Editing a minibinder against a DUF7683 domain

The binder covered a patch of strands and neighbouring loops on a DUF7683 domain-containing protein from a Pyrinomonadaceae bacterium. This surface mixed acidic side chains with aromatic and aliphatic ones, and the 78-residue minibinder met it with two helices and the loop between them. All structures and changes in binding described here came from computer prediction, with no laboratory measurement.

Target sequence: MSNSQITETISATPGVALVERVMTVFDNETERLVTEYPLDSFDLKDFKHQFAVTDDDDPLMYNVYPVAPKDGGFVSKYLNGEVVFDFDKNAYFIECYDAG

Starting binder: SLEERFRELRRRRNRLRGLPRAIQDLLARLVRRAIKYGAGAEEPENARKYEEALDKLERALDAVVAGASEEAVEEIVN

Predicted structure:
């Protein structure tokens, strides 16, 4: 009964409860994950605009998108706390993981 | 084209739901690898690595659909 899936029914709320939206950080030399940051109050429409995501390719922005230096200021608005971008050392990505 | 192939493989990945996080991480690793080499694909070595990453992504997706273990998927990725 612990897998009755009541939580799954609640988490099926469109566009919000089914995924985790994060920025991942990878070391350019080692290619290992350094850390990841949740994207607080993720706004799908604003992110699709910023990253030029089209509805016919990825309407819910589930793909992996590299963060370029021009995107850093935008993404910072959705990060809790101060994140200092160092693009010489790290690669940054907007990622979406299935939570449900 | 390789770009169309990559788009299709990403759509396949996006349609897979309920995957263990470790499997999602492994698939994302191949996607990131494809992004890296695809960006530099004017160089022949990068184009070769790009196609190789897409080959591995396709194999990993096929394996996941077939119910492969995390270990089996990791071997494809590595």
């Amino acid at each position: 009964m612990s897998n009755s899936q009541i939580t799954e029914t609640i988490s099926a709320t469109p566009g919000v409860a089914l995924v985790e939206r994060v920025m991942t950080v990878f070391d350019n030399e080692t290619e290992r994950l350094v850390t990841e940051y949740p994207l607080d109050s993720f706004d799908l429409k604003d992110f699709k605009h910023q990253f030029a995501v089209t509805d016919d390719d990825d309407p819910l922005m589930y793909n992996v998108y590299p963060v370029a230096p021009k995107d850093g200021g935008f993404v910072s608005k959705y990060l809790n706390g101060e994140v200092v971008f160092d693009f010489d050392k790290n690669a940054y990505f907007i990622e979406c993981y299935d939570a449900g | 084209s390789l770009e169309e192939r990559f788009r299709e493989l990403r759509r396949r990945r996006n349609r897979l739901r309920g995957l263990p996080r470790a499997i999602q991480d492994l698939l994302a690793r191949l996607v990131r690898r494809a992004i890296k080499y695809g960006a530099g694909a004017e160089e022949p070595e990068n184009a070769r690595k790009y196609e190789e990453a897409l080959d591995k992504l396709e194999r990993a997706l096929d394996a996941v659909v077939a119910g492969a273990s995390e270990e089996a998927v990791e071997e494809i990725v590595n």

Each design added edits to the best design so far, initially the starting binder, and was compared with it.

With R10S and R17N, predicted affinity fell. In the binder's first helix, Arg10 had rested against target Asn63, while Arg17 in the loop had lain against target Tyr62 and Asp98, forming a salt bridge with the latter. Ser10 and Asn17 only grazed Asn63 and Asp98, respectively. The shorter side chains probably gave up useful contact, and both edits were dropped.

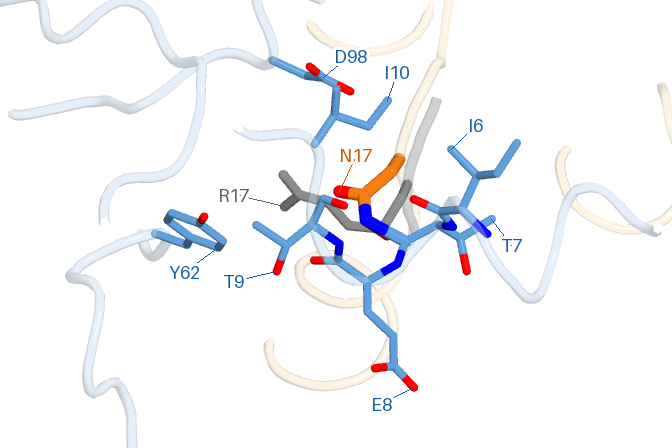
R17N near target Tyr62 and Asp98, with the old side chain in gray, the new one in orange and target residues in blue. These views use one predicted model apiece and draw its polar contacts as dashes; the text follows the consensus of the predictions, so the two can differ.

The design with R10Q and R11K was expected to be a stronger binder and became the best so far. Gln10 still lay against target Asn63. Its first-helix neighbour Arg11 had made a salt bridge with target Asp57 and a hydrogen bond to the Asp56 backbone, but Lys11 merely brushed them. Binder Arg17 also left target Tyr62. These lost contacts did not explain the gain.

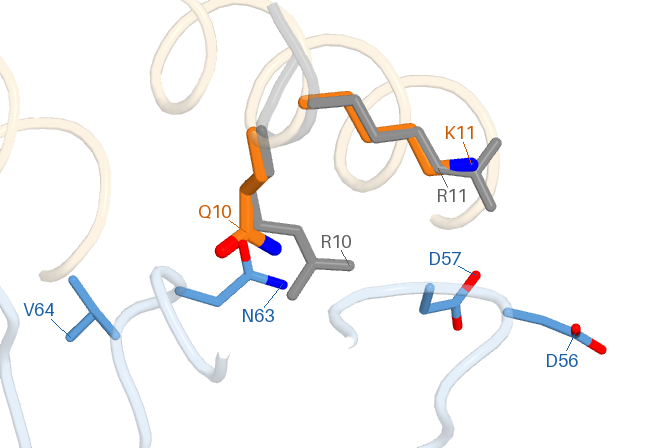
R10Q and R11K beside target Asp56, Asp57, Asn63 and Val64.

Q24M and A28K, both in the second helix, were predicted to diminish binding sharply. Gln24 had fitted against target Tyr97 and Asp98 and hydrogen-bonded to the Asp98 backbone. Methionine, lacking a side-chain amide, held no lasting contact. Lys28 traded alanine's contact with target Tyr97 for one with Val64, a salt bridge to Glu95 and a hydrogen bond to the Cys96 backbone. Those additions apparently could not offset the losses, which included binder Gly18's backbone hydrogen bond to Asp98 and Arg21's salt bridge to target Glu20.

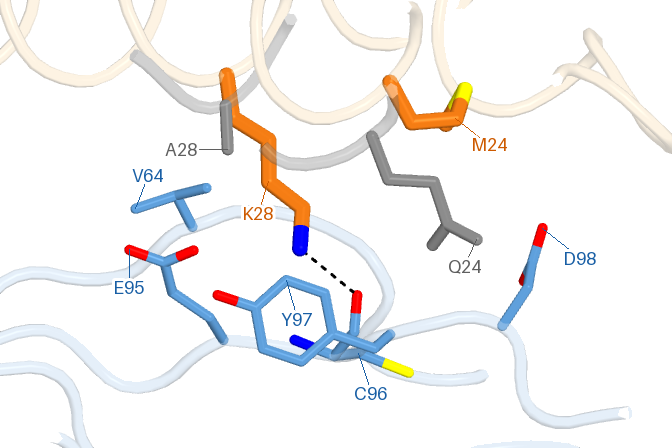
Q24M and A28K with target Val64, Glu95, Cys96, Tyr97 and Asp98.

Combining Q24K with I35V gave a design predicted to bind far more weakly. Further along the second helix, Val35 kept isoleucine's hydrophobic contacts with target Val64, Pro66 and Phe93. Lys24, however, found no stable partner despite the acidic surroundings. The binder again lost Gly18's hydrogen bond, along with Arg21's salt bridges to target Glu20 and Glu36. Losing Gln24 seemed the likelier cause, though it was not tested alone.

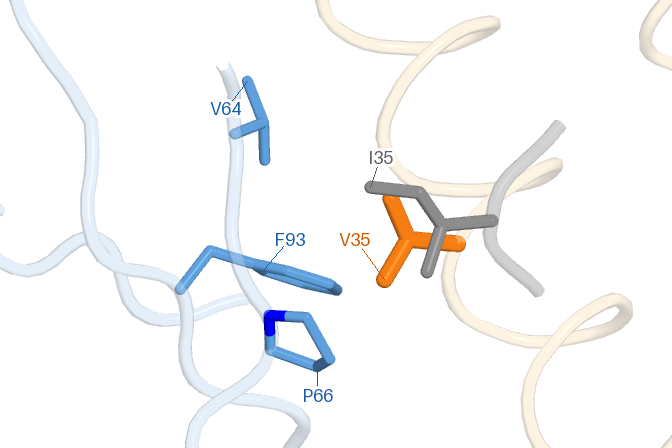
I35V against target Val64, Pro66 and Phe93.

V31A and E43D left predicted affinity about where it was and were not kept. In the second helix, Ala31 still reached target Val64 as valine had, although binder Ile35 lost touch with target Phe93. Binder position 43, in a loop, had no persistent contact with either acidic side chain.

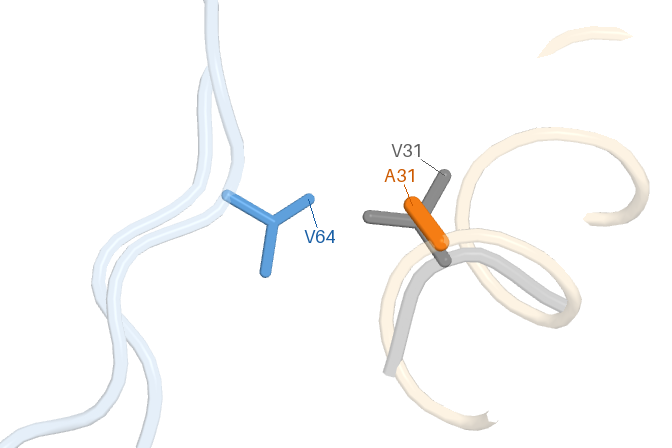
V31A next to target Val64.

A design carrying G18Y and R21V ranked much lower. Tyr18 preserved the loop's backbone hydrogen bond to target Asp98. In the second helix, Arg21 had paired with target Glu20 and Glu36 and leaned on Tyr97, and the short, branched valine lost all three. Binder Ala28 also came away from Tyr97. Lost reach at position 21 was a plausible cause, as was strain from replacing a flexible loop glycine.

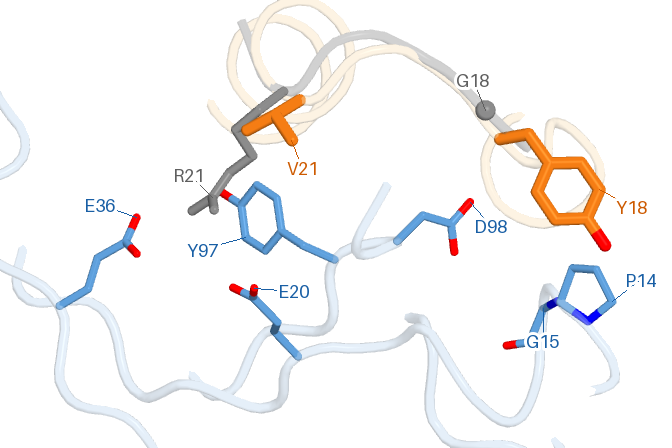
G18Y and R21V with target Glu20, Glu36, Tyr97 and Asp98.

Predicted affinity also fell steeply with R21E and A28V. Glu21 made no lasting contact, probably because its negative charge faced target Glu20 and Glu36. Val28 gave up alanine's fit against target Tyr97 and only skimmed Val64 and Glu95. Binder Gln24 lost Tyr97 too, so three second-helix residues had parted from that ring.

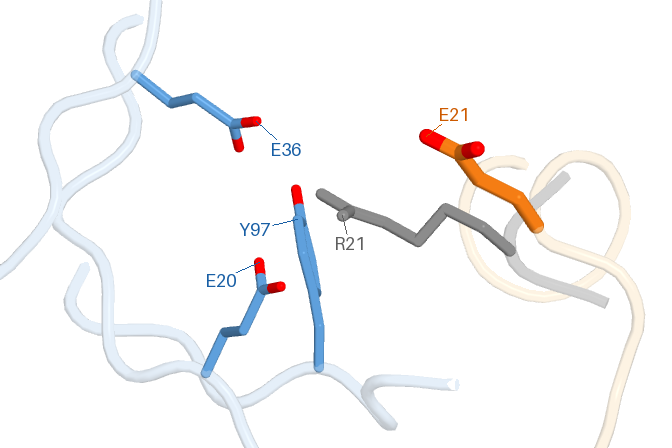
R21E near target Glu20, Glu36 and Tyr97.

Q10N together with V31A was predicted to boost binding, and this became the best design so far. Asn10 stayed against target Asn63 with a shorter amide side chain. Ala31 made only glancing contact with target Val64, and binder Ile35 lost target Phe93. Since V31A had made little difference alongside E43D, Asn10 may have contributed, but the contacts offered no clear reason.

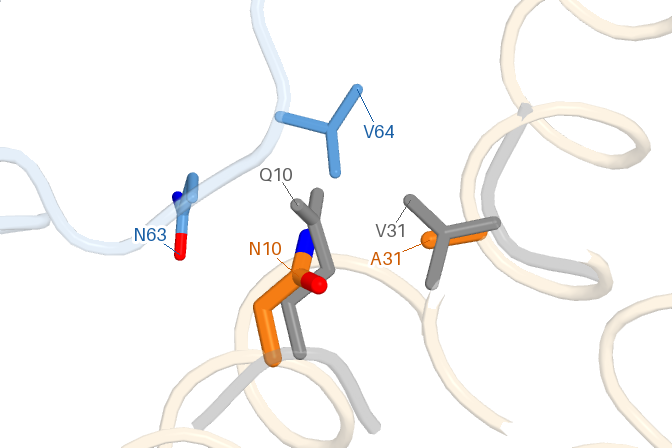
Q10N and V31A beside target Asn63 and Val64.

Adding D25E and R33L produced a design predicted to bind more tightly, and both second-helix edits were carried forward. Asp25 had scarcely reached target Tyr97, whereas the longer Glu25 settled against it, despite approaching the like charge of target Glu36. Arg33 had had no regular partner, but Leu33 lay against target Phe26 and Glu31. Binder Ala31 and Ile35 regained their contacts with target Val64 and Phe93, and binder Lys36 added a hydrogen bond to the target's Asn28 backbone. Closer packing along the helix probably accounted for the gain.

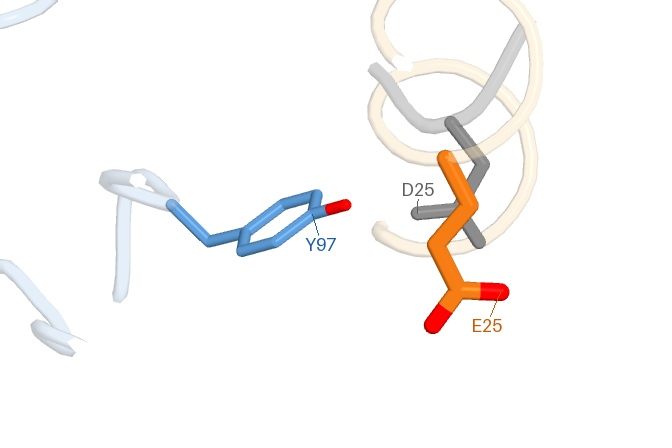
D25E alongside target Tyr97.

N14W and A31Y brought no appreciable change in predicted binding and were set aside. Asn14, in the first helix, had touched target Tyr62 and hydrogen-bonded to Asn63. Trp14 instead bonded to the Tyr62 backbone and lay against Tyr62 and Cys96. Tyr31 met target Val64 as alanine had. Both rings seemed to fit, but binder Arg17 lost its contact with Tyr62, and the added bulk gave no net benefit.

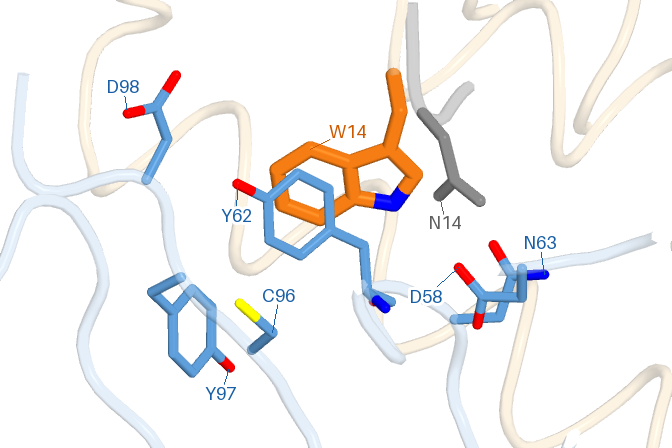
N14W among target Tyr62, Asn63 and Cys96.

The design with R13M and R21M ranked about level with the best so far, which stayed in place. Met13, in the first helix, lost arginine's hydrogen bond to the target's Tyr62 backbone. Met21 gave up the salt bridges to target Glu20 and Glu36 but stayed on Tyr97, which valine and glutamate had not. This suggested that a long side chain reaching the ring mattered more here than positive charge.

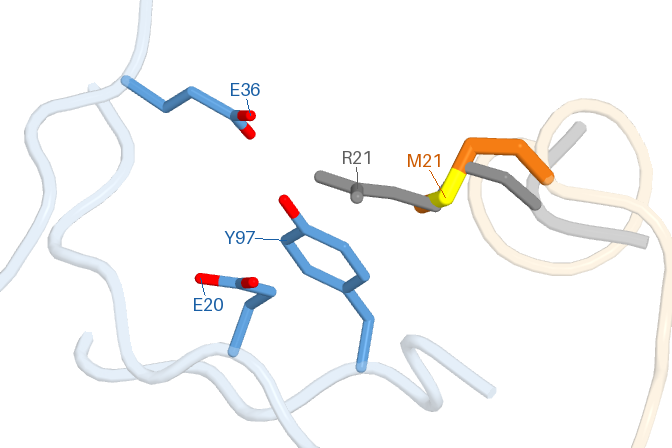
R21M with target Glu20, Glu36 and Tyr97.

Predicted affinity also held steady with R13K and Q24E, and neither was retained. Lys13 lost the backbone hydrogen bond and only brushed target Tyr62. Glu24 kept glutamine's contacts with target Tyr97 and Asp98, including the backbone hydrogen bond, despite sharing Asp98's charge. Its similar shape and polar tip probably let it do what methionine and lysine had not.

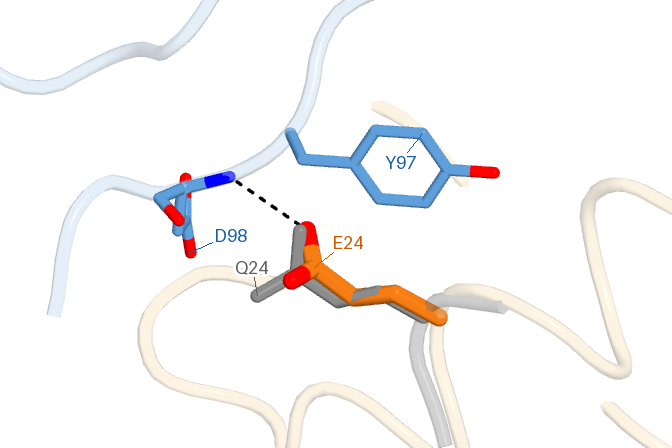
Q24E against target Tyr97 and Asp98.

N10Q with R17W was expected to bind about as well as the best design so far and did not replace it. Gln10 remained on target Asn63 and added a hydrogen bond to the Val64 backbone. Trp17 lost arginine's salt bridge but covered target Val19, Tyr62 and Asp98. Its broad ring may have compensated for the missing charge, though Gln10 could also have helped.

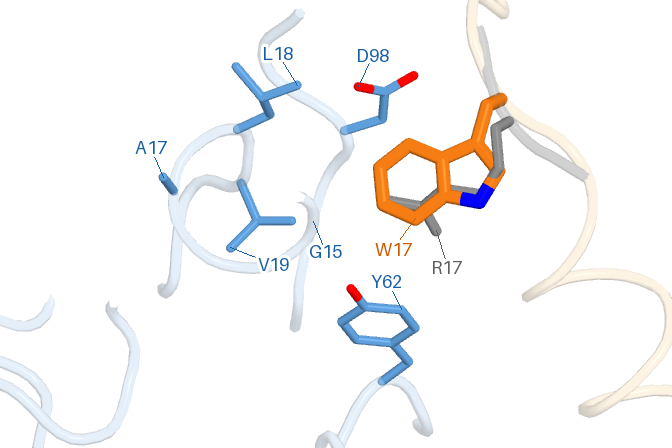
R17W near target Val19, Tyr62 and Asp98.

With R17Y and R32E, the design was expected to be a weaker binder. Unlike tryptophan, Tyr17 left target Tyr62 and hardly reached Asp98. In the second helix, Arg32 had stretched across target Phe26, Phe93 and Glu95, forming a salt bridge with Glu95. Glu32 kept the packing and hydrogen-bonded to target Thr24, but placed a negative charge beside Glu95. Either the repulsion or the poorer loop contact could have caused the decline.

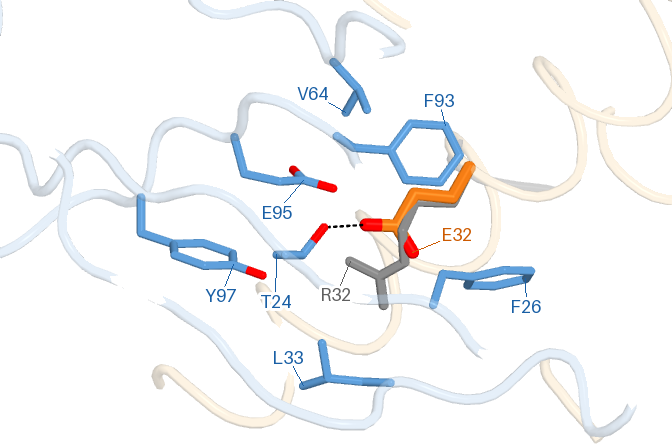
R32E with target Thr24, Phe26, Phe93 and Glu95.

Q24Y and E25R were predicted to diminish binding greatly. Gln24 and Glu25 had both rested on target Tyr97, with Gln24 also bonded to the Asp98 backbone. The edited binder could not be placed reliably, so its contacts were unknown. Tyrosine may have been too bulky for the glutamine site, but an effect of Arg25 could not be excluded.

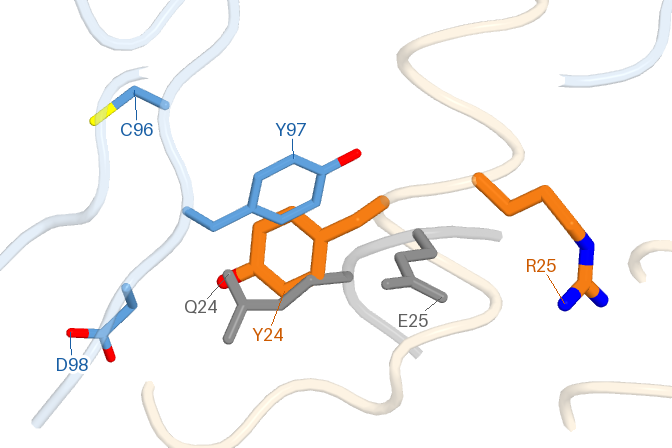
Q24Y and E25R laid onto the earlier design's pose, near target Cys96, Tyr97 and Asp98.

The combination of L19A and A31G ranked lower. Leu19, in the binder's loop, had lightly touched target Asp98, and Ala19 lost that contact. Gly31 had no side chain to offer target Val64, and glycine also tends to destabilize helices. Binder Arg17 shifted toward target Cys96 and Tyr97, while Gly18 and Gln24 lost their hydrogen bonds to Asp98, suggesting that the loop and adjoining helix had slipped.

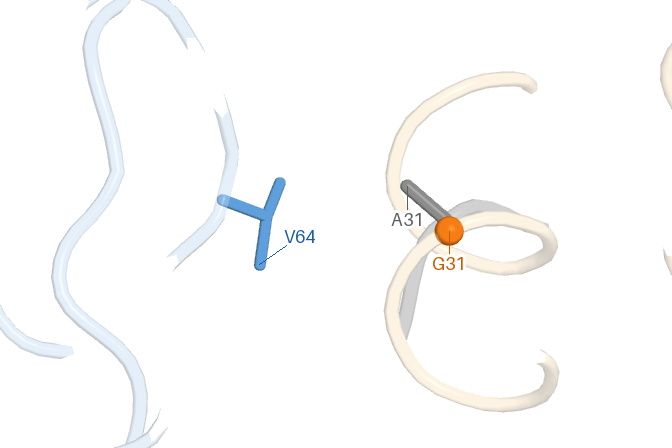
A31G opposite target Val64.

R7V and K36R left predicted binding essentially unchanged and were not adopted. Val7, in the first helix, lost arginine's contact and salt bridge with target Asp57. In the second helix, Arg36 kept lysine's salt bridge to target Glu31 and hydrogen bond to the Asn28 backbone, and added packing against Phe26 and Asn28. The changes may have cancelled out, or both may have mattered little.

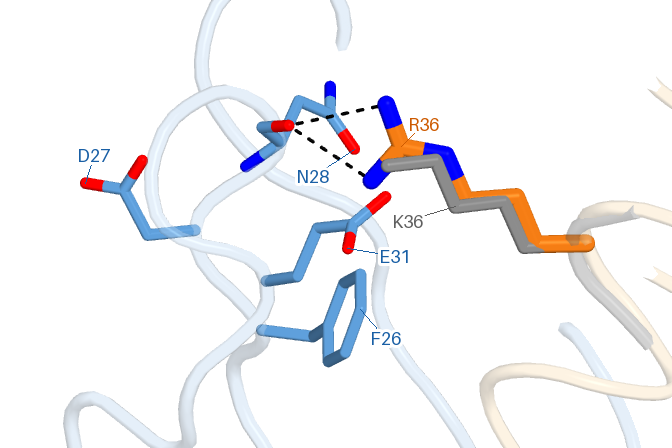
K36R beside target Phe26, Asn28 and Glu31.

The best design overall was the one that introduced D25E and R33L, and it also carried R10N, R11K and V31A relative to the start. It ranked far higher than the starting binder, with a confidently predicted interface.

Final binder: SLEERFRELNKRRNRLRGLPRAIQELLARLARLAIKYGAGAEEPENARKYEEALDKLERALDAVVAGASEEAVEEIVN

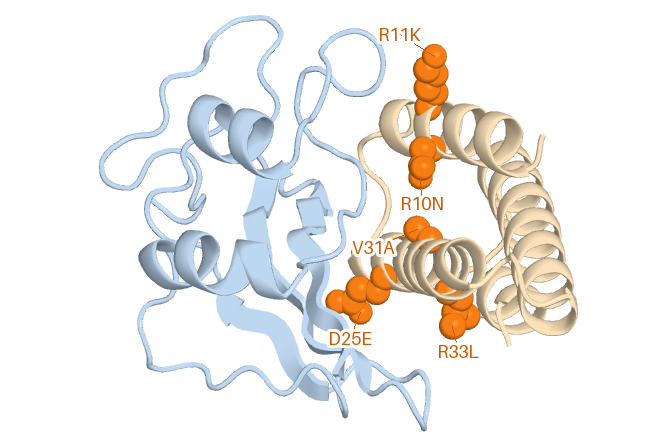
The final complex, with the target in pale blue, the binder in pale orange and side chains that differ from the start as orange spheres.

The predictions favored a binder seated closely on target Tyr97 and Asp98, though paired edits left individual contributions uncertain. That meant glutamine or glutamate at binder position 24, a long arginine or methionine at 21, and a small alanine at 28. In the loop, they favored keeping Gly18, with arginine or tryptophan at 17 to span target Tyr62 and Asp98. An amide at binder position 10 suited target Asn63.

Along the second helix, the preferred design placed Glu25 on target Tyr97, Leu33 on Phe26, and Ile35 against Val64, Pro66 and Phe93. Binder position 31 accepted alanine, valine or tyrosine, while Arg32 and a basic residue at 36 complemented target Glu95 and Glu31. The predictions argued against methionine, lysine or tyrosine at binder position 24, valine or glutamate at 21, larger residues at 28, asparagine or tyrosine at 17, glycine at 31 and an acid at 32. Despite the target's acidity, they rewarded close fit more consistently than additional salt bridges.